# Fitting a nanobody to the strands and loops of a PilZ domain

The nanobody covers a set of beta strands and their neighbouring loops on a PilZ domain-containing protein from Carnobacteriaceae. This surface mixes exposed aromatic and aliphatic side chains with polar strand residues, and several charged residues border it. CDR3 lies along the strands, while CDR1 and CDR2 meet a patch carrying both acidic and basic groups. All structures and outcomes here are computed, and none comes from an experiment.

Target sequence: MLNRRRLFRVRIKGFEQATMINYANKKSTYNIILINISGNGLSFMSRKKFPISKYNKYTFRFELEGEKFELEGYIVRNSFKEEDRYIKYGVKLITLSTKKESELIRRINKYQSRHYRNNILEDQKY

Starting nanobody: EVQLLESGGGEVQPGGSLRLSCAASGFTFSDAVLSWYRQAPGKQREWVSTILPSGRAFYAESVKGRFTISRDNAKNTLYLQMSSLRAEDTAVYYCAKFNLPGGPVTSPGARILYWGQGTLVTVKP

Structure prediction before any mutation:
């Protein structure tokens, strides 16, 4: 049986539009730039300061070639280079229910089969 | 209002070169994250290149080493220098600007990206 991390080998590579949503309190929605996504995390850029906390959960909503994705996670690291004027964030994705995880895997595999040959893609660290 | 106007497209032989330009207005150009995307007939739009305010640049693997993104903040103009062009580079090329306000997005239907009208690049076989 394949490791579930290996089933997420296909990654977004490039700068993609996305929204980050905090449903707590007044539901706040932020535009972000997704830089990459892997089997257990993603990274994004923003001009806004967000706290590192496992208690601040966000929903990340984006679209790849007509396929809509919605993933939940929390910020685990940041880095800032003044010349870039943007903060890069690392996010740990929250484990989905078995049903939702299976659906996500199916949708990622659909994207992969449309865009990649049978070559194995390596995971990227952000 | 954000305006992006691409130019410089045309027909070229394989191995040839073109320089695309994107004239921009309606935002602080020097602060923007700017990108080129392309869309080939019958295909989904794909990311080509991004340049940060610092001038730091990123490229899709398919164009790395052949394309160079640059910006001229004095002229509010984004460029894409394309060389070693191939048939698979045939596409409409779009200049894009990310909408990244410092606070929450509160307007329904607010755009994450602003796009130009595009400029057609055709690489003849």
């Amino acid at each position: 049986m394949l490791n579930r991390r290996r089933l997420f080998r296909v990654r977004i590579k490039g700068f993609e539009q996305a929204t980050m949503i905090n449903y707590a309190n007044k539901k706040s929605t932020y535009n972000i730039i997704l830089i990459n996504i892997s089997g257990n995390g993603l990274s994004f850029m923003s001009r806004k300061k967000f706290p590192i906390s496992k208690y601040n959960k966000y929903t990340f909503r984006f679209e790849l070639e007509g396929e809509k994705f919605e993933l939940e996670g929390y910020i685990v690291r940041n880095s800032f280079k003044e010349e870039d004027r943007y903060i890069k964030y690392g996010v740990k994705l929250i484990t989905l229910s078995t049903k939702k995880e299976s659906e996500l895997i199916r949708r990622i595999n659909k994207y992969q089969s449309r865009h990649y040959r049978n070559n194995i893609l390596e995971d990227q660290k952000y | 209002e954000v305006q992006l106007l691409e130019s410089g497209g045309g027909e070229v032989q394989p191995g040839g070169s073109l320089r695309l330009s994107c004239a921009a207005s309606g935002f602080t150009f020097s602060d923007a994250v700017l990108s080129w995307y392309r869309q080939a007939p019958g295909k989904q739009r794909e990311w080509v290149s991004t340049i940060l305010p610092s001038g730091r640049a990123f490229y899709a693997e398919s164009v790395k080493g052949r394309f160079t993104i640059s910006r001229d903040n004095a002229k509010n103009t984004l460029y894409l220098q394309m060389s070693s062009l191939r048939a698979e580079d045939t596409a409409v090329y779009y200049c894009a600007k990310f909408n990244l306000p410092g606070g929450p997005v509160t307007s329904p239907g607010a755009r994450i990206l602003y796009w130009g009208q595009g400029t057609l690049v055709t690489v003849k076989p």

Residues are numbered sequentially along each chain, without an antibody numbering scheme. Each step is compared with the parent, meaning the best design so far.

## 1. Thr50Tyr

Thr50Tyr is predicted to be very harmful. In the parent, this CDR2 threonine rests against target Phe15, whereas the variant has no reliably modelled binding position. A tyrosine ring is probably too bulky for the space. The starting design remains the parent.

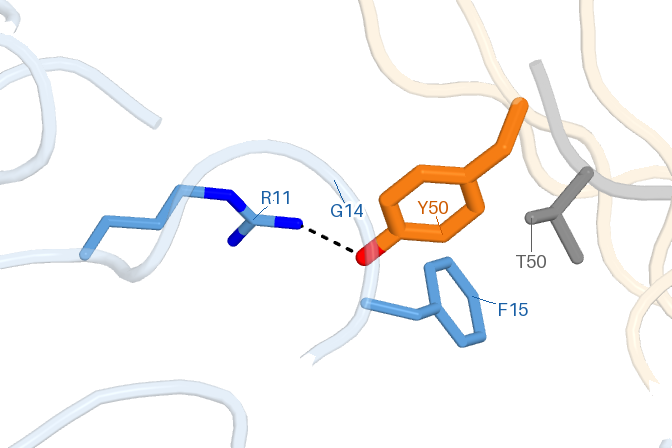
Thr50Tyr is shown with the old side chain in gray, the new one in orange, and target Arg11, Gly14 and Phe15 in blue. Throughout, dashed lines are the polar contacts of just the one model drawn; some don't hold up in repeat predictions, and the text doesn't count them.

## 2. Leu113Ile

Leu113Ile is predicted to be harmless, with no clear benefit. Either side chain at this CDR3 position touches target Gln17, so the change in branching seems to matter little. A salt bridge appears elsewhere, between binder Lys64 and target Glu122, but the swap is not kept.

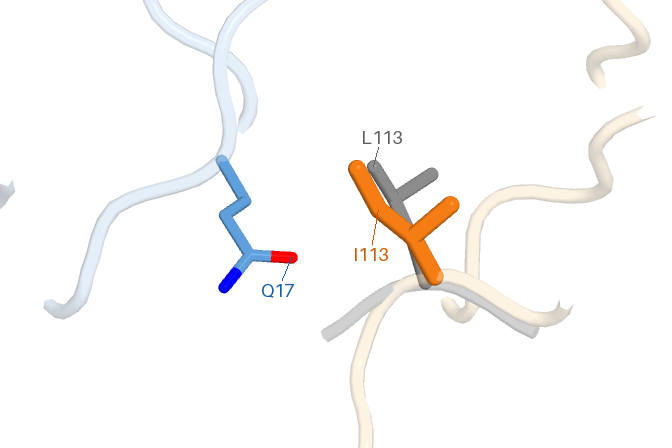
Leu113Ile is shown beside target Gln17.

## 3. Val33Ala

With Val33Ala, affinity is expected to stay about the same. The CDR1 valine contacts target Ile33 and Tyr86, while alanine makes no consistent contact. The nanobody shifts, losing several framework contacts but bringing its Leu52 onto target Phe15 and its Leu100 onto target Arg47. These changes may offset each other, and the parent stays.

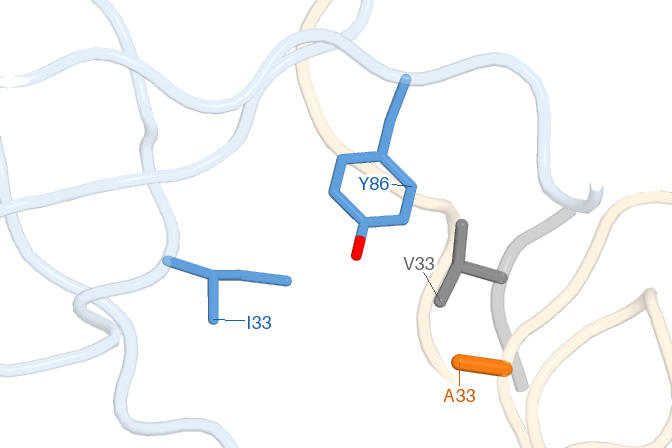
Val33Ala is shown with target Ile33 and Tyr86.

## 4. Asp31Ile + Leu52Arg + Ser54Asn

Asp31Ile + Leu52Arg + Ser54Asn is expected to reduce affinity sharply. In the parent, binder Asp31 forms a salt bridge with target Arg85, Leu52 lies against target Met45 and Asp84, and Ser54 hydrogen-bonds to that same aspartate. The variant cannot be placed with confidence. Losing a charge pair while crowding CDR2 could explain this, though no single swap can be blamed.

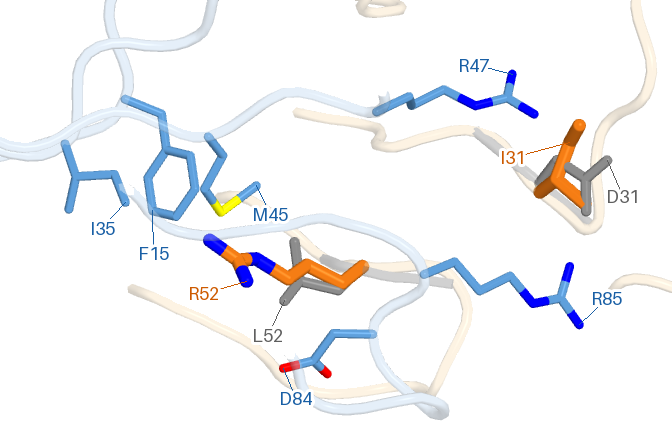
Leu52Arg and Asp31Ile are overlaid on the parent's pose near target Met45, Arg47, Asp84 and Arg85.

## 5. Phe58His + Phe98Ile + Leu100Ala

Together, Phe58His + Phe98Ile + Leu100Ala are predicted to be harmful. Both parent phenylalanines touch target Phe15, and binder Leu100 covers target Asn31, Ile32, Ile33 and Tyr86. How the variant sits is uncertain. Each replacement is smaller or more polar, so lost hydrophobic packing is a plausible cause.

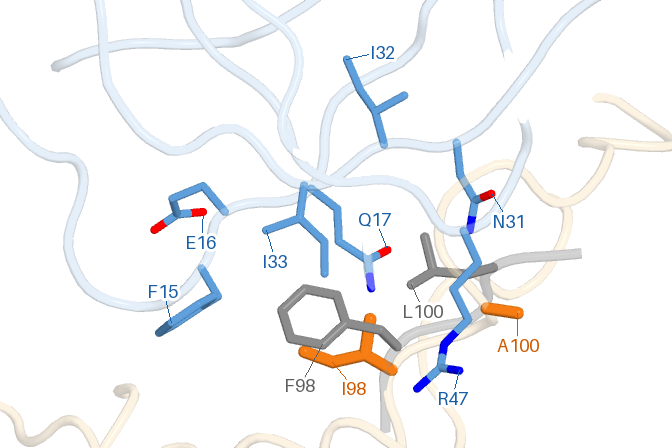
Phe98Ile and Leu100Ala appear among target Phe15, Gln17, Asn31 and Ile33.

## 6. Phe98Arg + Thr106Asn + Ile112Asn

A large drop in affinity is expected from Phe98Arg + Thr106Asn + Ile112Asn. Binder Phe98 and Ile112 both lean on target Gln17 and its neighbours in the parent, while Thr106 has no regular partner. No dependable binding arrangement emerges for the variant, perhaps because two nonpolar CDR3 contacts become groups that are costly to bury.

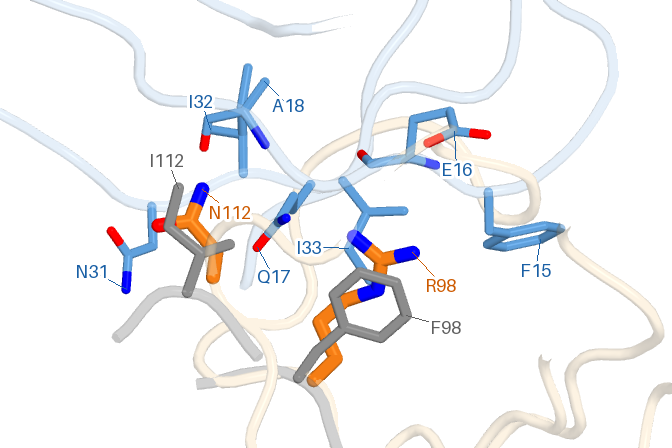
Ile112Asn and Phe98Arg are superimposed on the parent's pose beside target Phe15, Gln17, Asn31 and Ile33.

## 7. Asp31Gly + Gly103Lys + Leu113Asn

The combination Asp31Gly + Gly103Lys + Leu113Asn is predicted to be strongly harmful. It removes the acid that pairs with target Arg85, adds a long cation where glycine only grazes target Tyr30, and puts a polar group in place of the leucine on target Gln17. The modelled placement is too uncertain to describe new contacts, and the three effects cannot be separated.

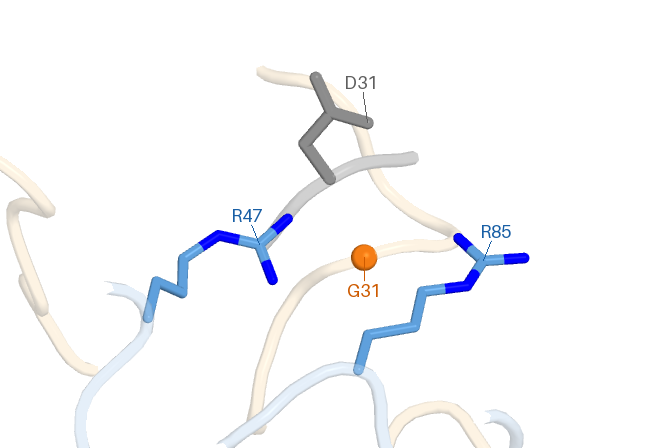
Asp31Gly is shown near target Arg47 and Arg85.

## 8. Gly102Glu

Gly102Glu is expected to enhance affinity. The CDR3 glycine only brushes target Lys48, whereas glutamate reaches far enough to lie against target Arg47. An acid likely suits this basic loop, although no salt bridge is modelled. Nearby, binder Val105 moves its packing from target Tyr30 to Thr29. This variant becomes the parent.

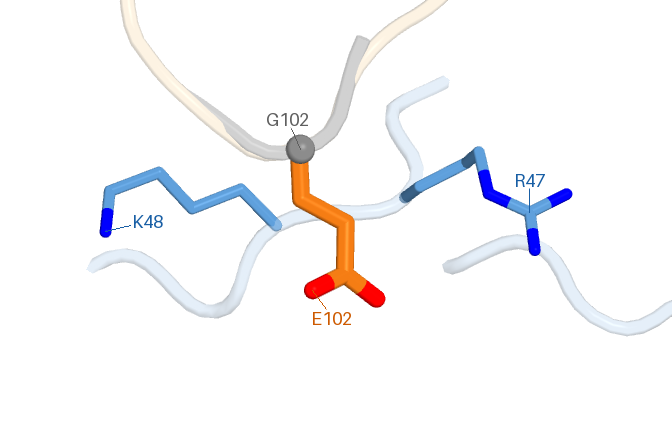
Gly102Glu is shown with target Arg47 and Lys48.

## 9. Val33Met

Val33Met is predicted to be harmful. Methionine keeps the contact with target Ile33 and trades target Tyr86 for Phe15 and Met45. Meanwhile, binder Leu52 leaves target Met45, binder Arg56 loses its salt bridge to target Asp84, and binder Tyr37 loses its hydrogen bond to the target backbone. The longer side chain seems to gain contacts at its neighbours' expense.

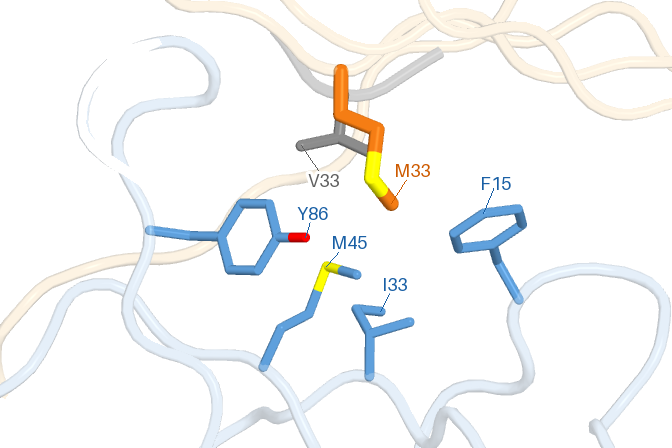
Val33Met appears among target Phe15, Ile33, Met45 and Tyr86.

## 10. Phe98Met

Reduced affinity is expected for Phe98Met. Methionine still reaches target Phe15 and Ile33, but no longer Gln17. The nanobody shifts, and its framework residues Tyr37, Gln44 and Trp47 lose contacts. Those same losses are tolerated in step 3, which suggests that the cost here comes from giving up the broad, rigid ring.

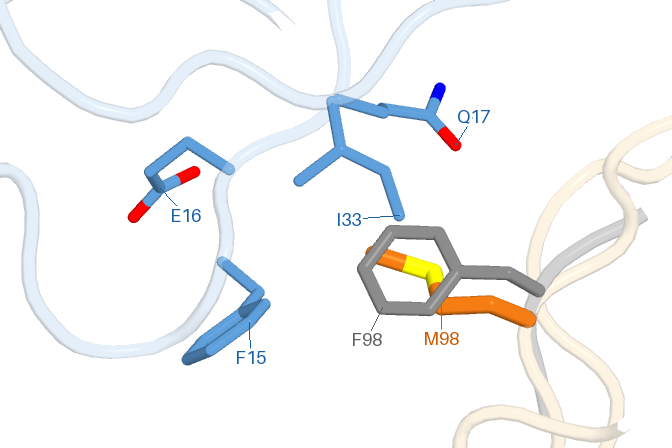
Phe98Met is shown against target Phe15, Glu16, Gln17 and Ile33.

## 11. Pro104Glu + Val105Glu + Leu113Ala

Pro104Glu + Val105Glu + Leu113Ala is predicted to do harm. Binder position 104 gives up packing against target Tyr30 and hydrogen-bonds to target Ser28 instead. Binder Glu105 retains the backbone pairing with target Thr29, and Ala113 replaces packing against target Gln17 with a backbone hydrogen bond. The salt bridge from binder Arg56 to target Asp84 also disappears. The new polar contacts apparently fail to repay these losses.

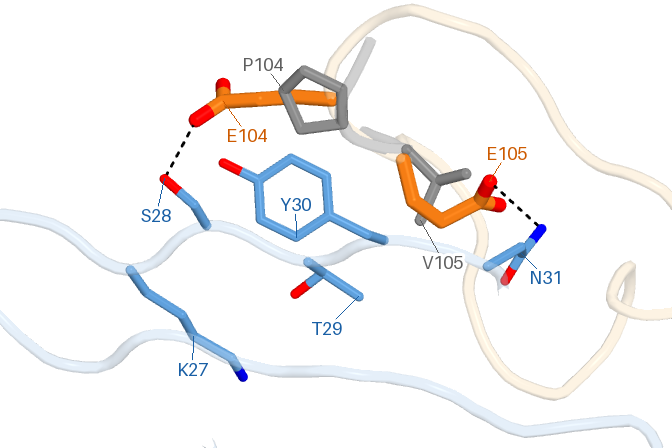
Val105Glu and Pro104Glu are shown alongside target Ser28, Thr29 and Tyr30.

## 12. Leu100Tyr

Leu100Tyr is expected to reduce affinity greatly. Tyrosine keeps leucine's contacts with target Ile33, Arg47 and Tyr86 but loses Asn31 and Ile32. The backbone hydrogen bond between binder Asn99 and target Asn31 goes too, as does some packing by binder Ile112 and Leu113. The large ring probably levers CDR3 away from the strands.

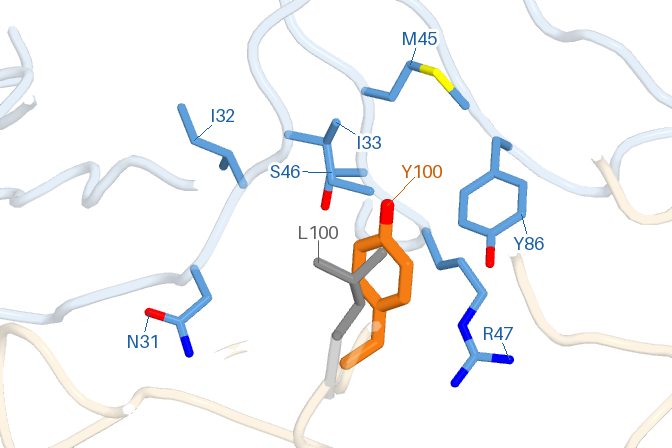
Leu100Tyr is shown with target Asn31, Ile32, Ile33, Arg47 and Tyr86.

## 13. Leu52Ala + Ser54Tyr + Leu113Ala

The prediction for Leu52Ala + Ser54Tyr + Leu113Ala is severely harmful. The parent's leucines cover target Met45, Asp84 and Gln17, and its serine tucks against target Glu83 and Asp84. The variant finds no convincing fit. Trimming two packing residues while replacing a small hydrogen-bonding group with a ring may leave both gaps and clashes.

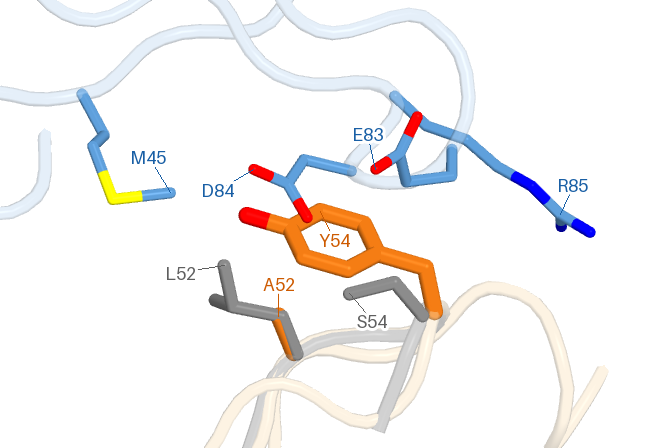
Ser54Tyr and Leu52Ala are overlaid on the parent's pose near target Met45, Glu83, Asp84 and Arg85.

## 14. Leu100Ile

Leu100Ile is predicted to be helpful. Isoleucine lets go of target Arg47 but holds Asn31, Ile32, Ile33 and Tyr86. Elsewhere, binder Ser54 gains a hydrogen bond with target Glu83, backbone to backbone. Compared with the tyrosine of step 12, a compact branched side chain appears to fit well against this strand. The swap joins Gly102Glu in the parent.

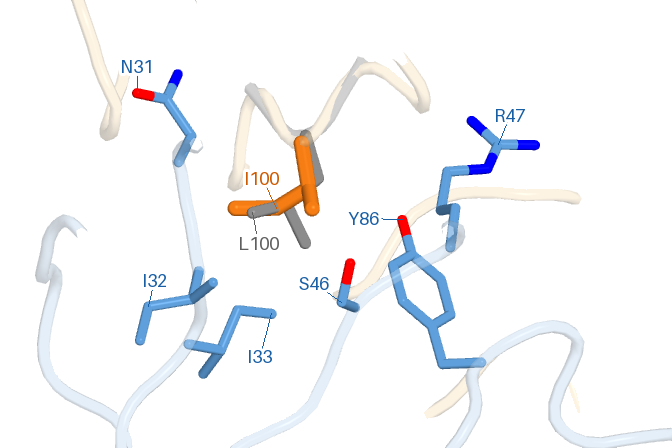
Leu100Ile appears beside target Asn31, Ile32, Ile33, Arg47 and Tyr86.

## 15. Val33Ile

Val33Ile is expected to reduce affinity. The new side chain still touches target Tyr86 but loses target Ile33. In CDR2, Pro53 comes away from target Arg85 and Tyr86, and Ser54 stops packing against target Asp84. Since alanine is tolerated and both larger residues are unfavorable, valine may be near the size limit here.

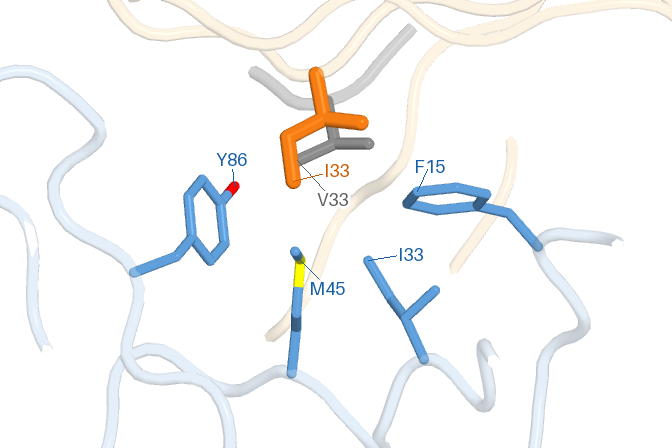
Val33Ile is shown with target Phe15, Ile33, Met45 and Tyr86.

## 16. Phe58Asn + Phe98Trp + Ile112Phe

Enhanced affinity is expected from Phe58Asn + Phe98Trp + Ile112Phe. Binder position 58 exchanges packing against target Phe15 for a hydrogen bond to the backbone of target Lys13. In CDR3, Trp98 keeps the parent's contacts with target Phe15, Glu16, Gln17 and Ile33, and Phe112 keeps those with target Gln17, Ala18 and Asn31.

Binder Leu52, Glu61 and Arg111 gain contacts with target Phe15, Arg117 and Asn31, respectively, while binder Tyr37, Gln44 and Trp47 lose some. Larger aromatics may cover the same surface more fully, but no swap can be credited alone. All three are kept.

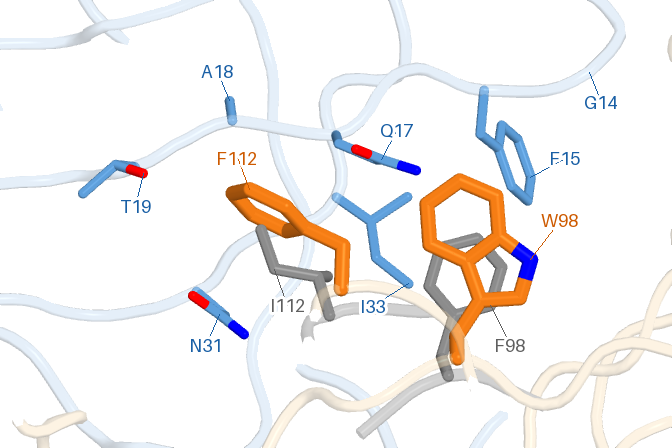
Phe98Trp and Ile112Phe are shown with target Phe15, Gln17, Ala18, Asn31 and Ile33.

## The resulting design and the target's preferences

The best design carries Phe58Asn + Phe98Trp + Leu100Ile + Gly102Glu + Ile112Phe. It is predicted to be far better than the start, and its interface is modelled with confidence.

Final nanobody: EVQLLESGGGEVQPGGSLRLSCAASGFTFSDAVLSWYRQAPGKQREWVSTILPSGRANYAESVKGRFTISRDNAKNTLYLQMSSLRAEDTAVYYCAKWNIPEGPVTSPGARFLYWGQGTLVTVKP

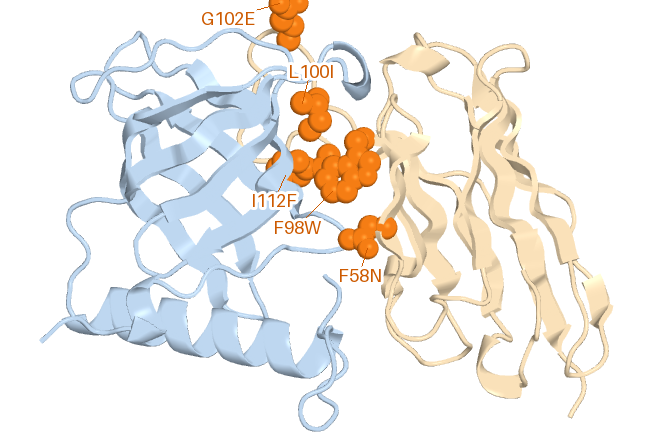
The whole final complex shows the target in pale blue and the binder in pale orange, with side chains that differ from the start as orange spheres.

The predictions favor a CDR3 that presses nonpolar side chains onto the strands. That means an aromatic at binder position 98 over target Phe15, Gln17 and Ile33, isoleucine at 100, and probably a large hydrophobic residue at 112. Glutamate is favored at binder position 102, beside target Arg47 and Lys48. The backbone hydrogen bonds to target Thr29 and Asn31 also look worth preserving.

In CDR1 and CDR2, the favored design keeps small residues at 33 and 50. It also keeps Asp31 paired with target Arg85, Leu52 as a packing residue, and Ser54 and Arg56 engaging target Asp84, although none of these is tested alone.

The predictions argue against enlarging binder position 33, putting tyrosine at 50 or 100, or removing the ring at 98. They also disfavor replacing several nonpolar contacts at once with small or polar residues.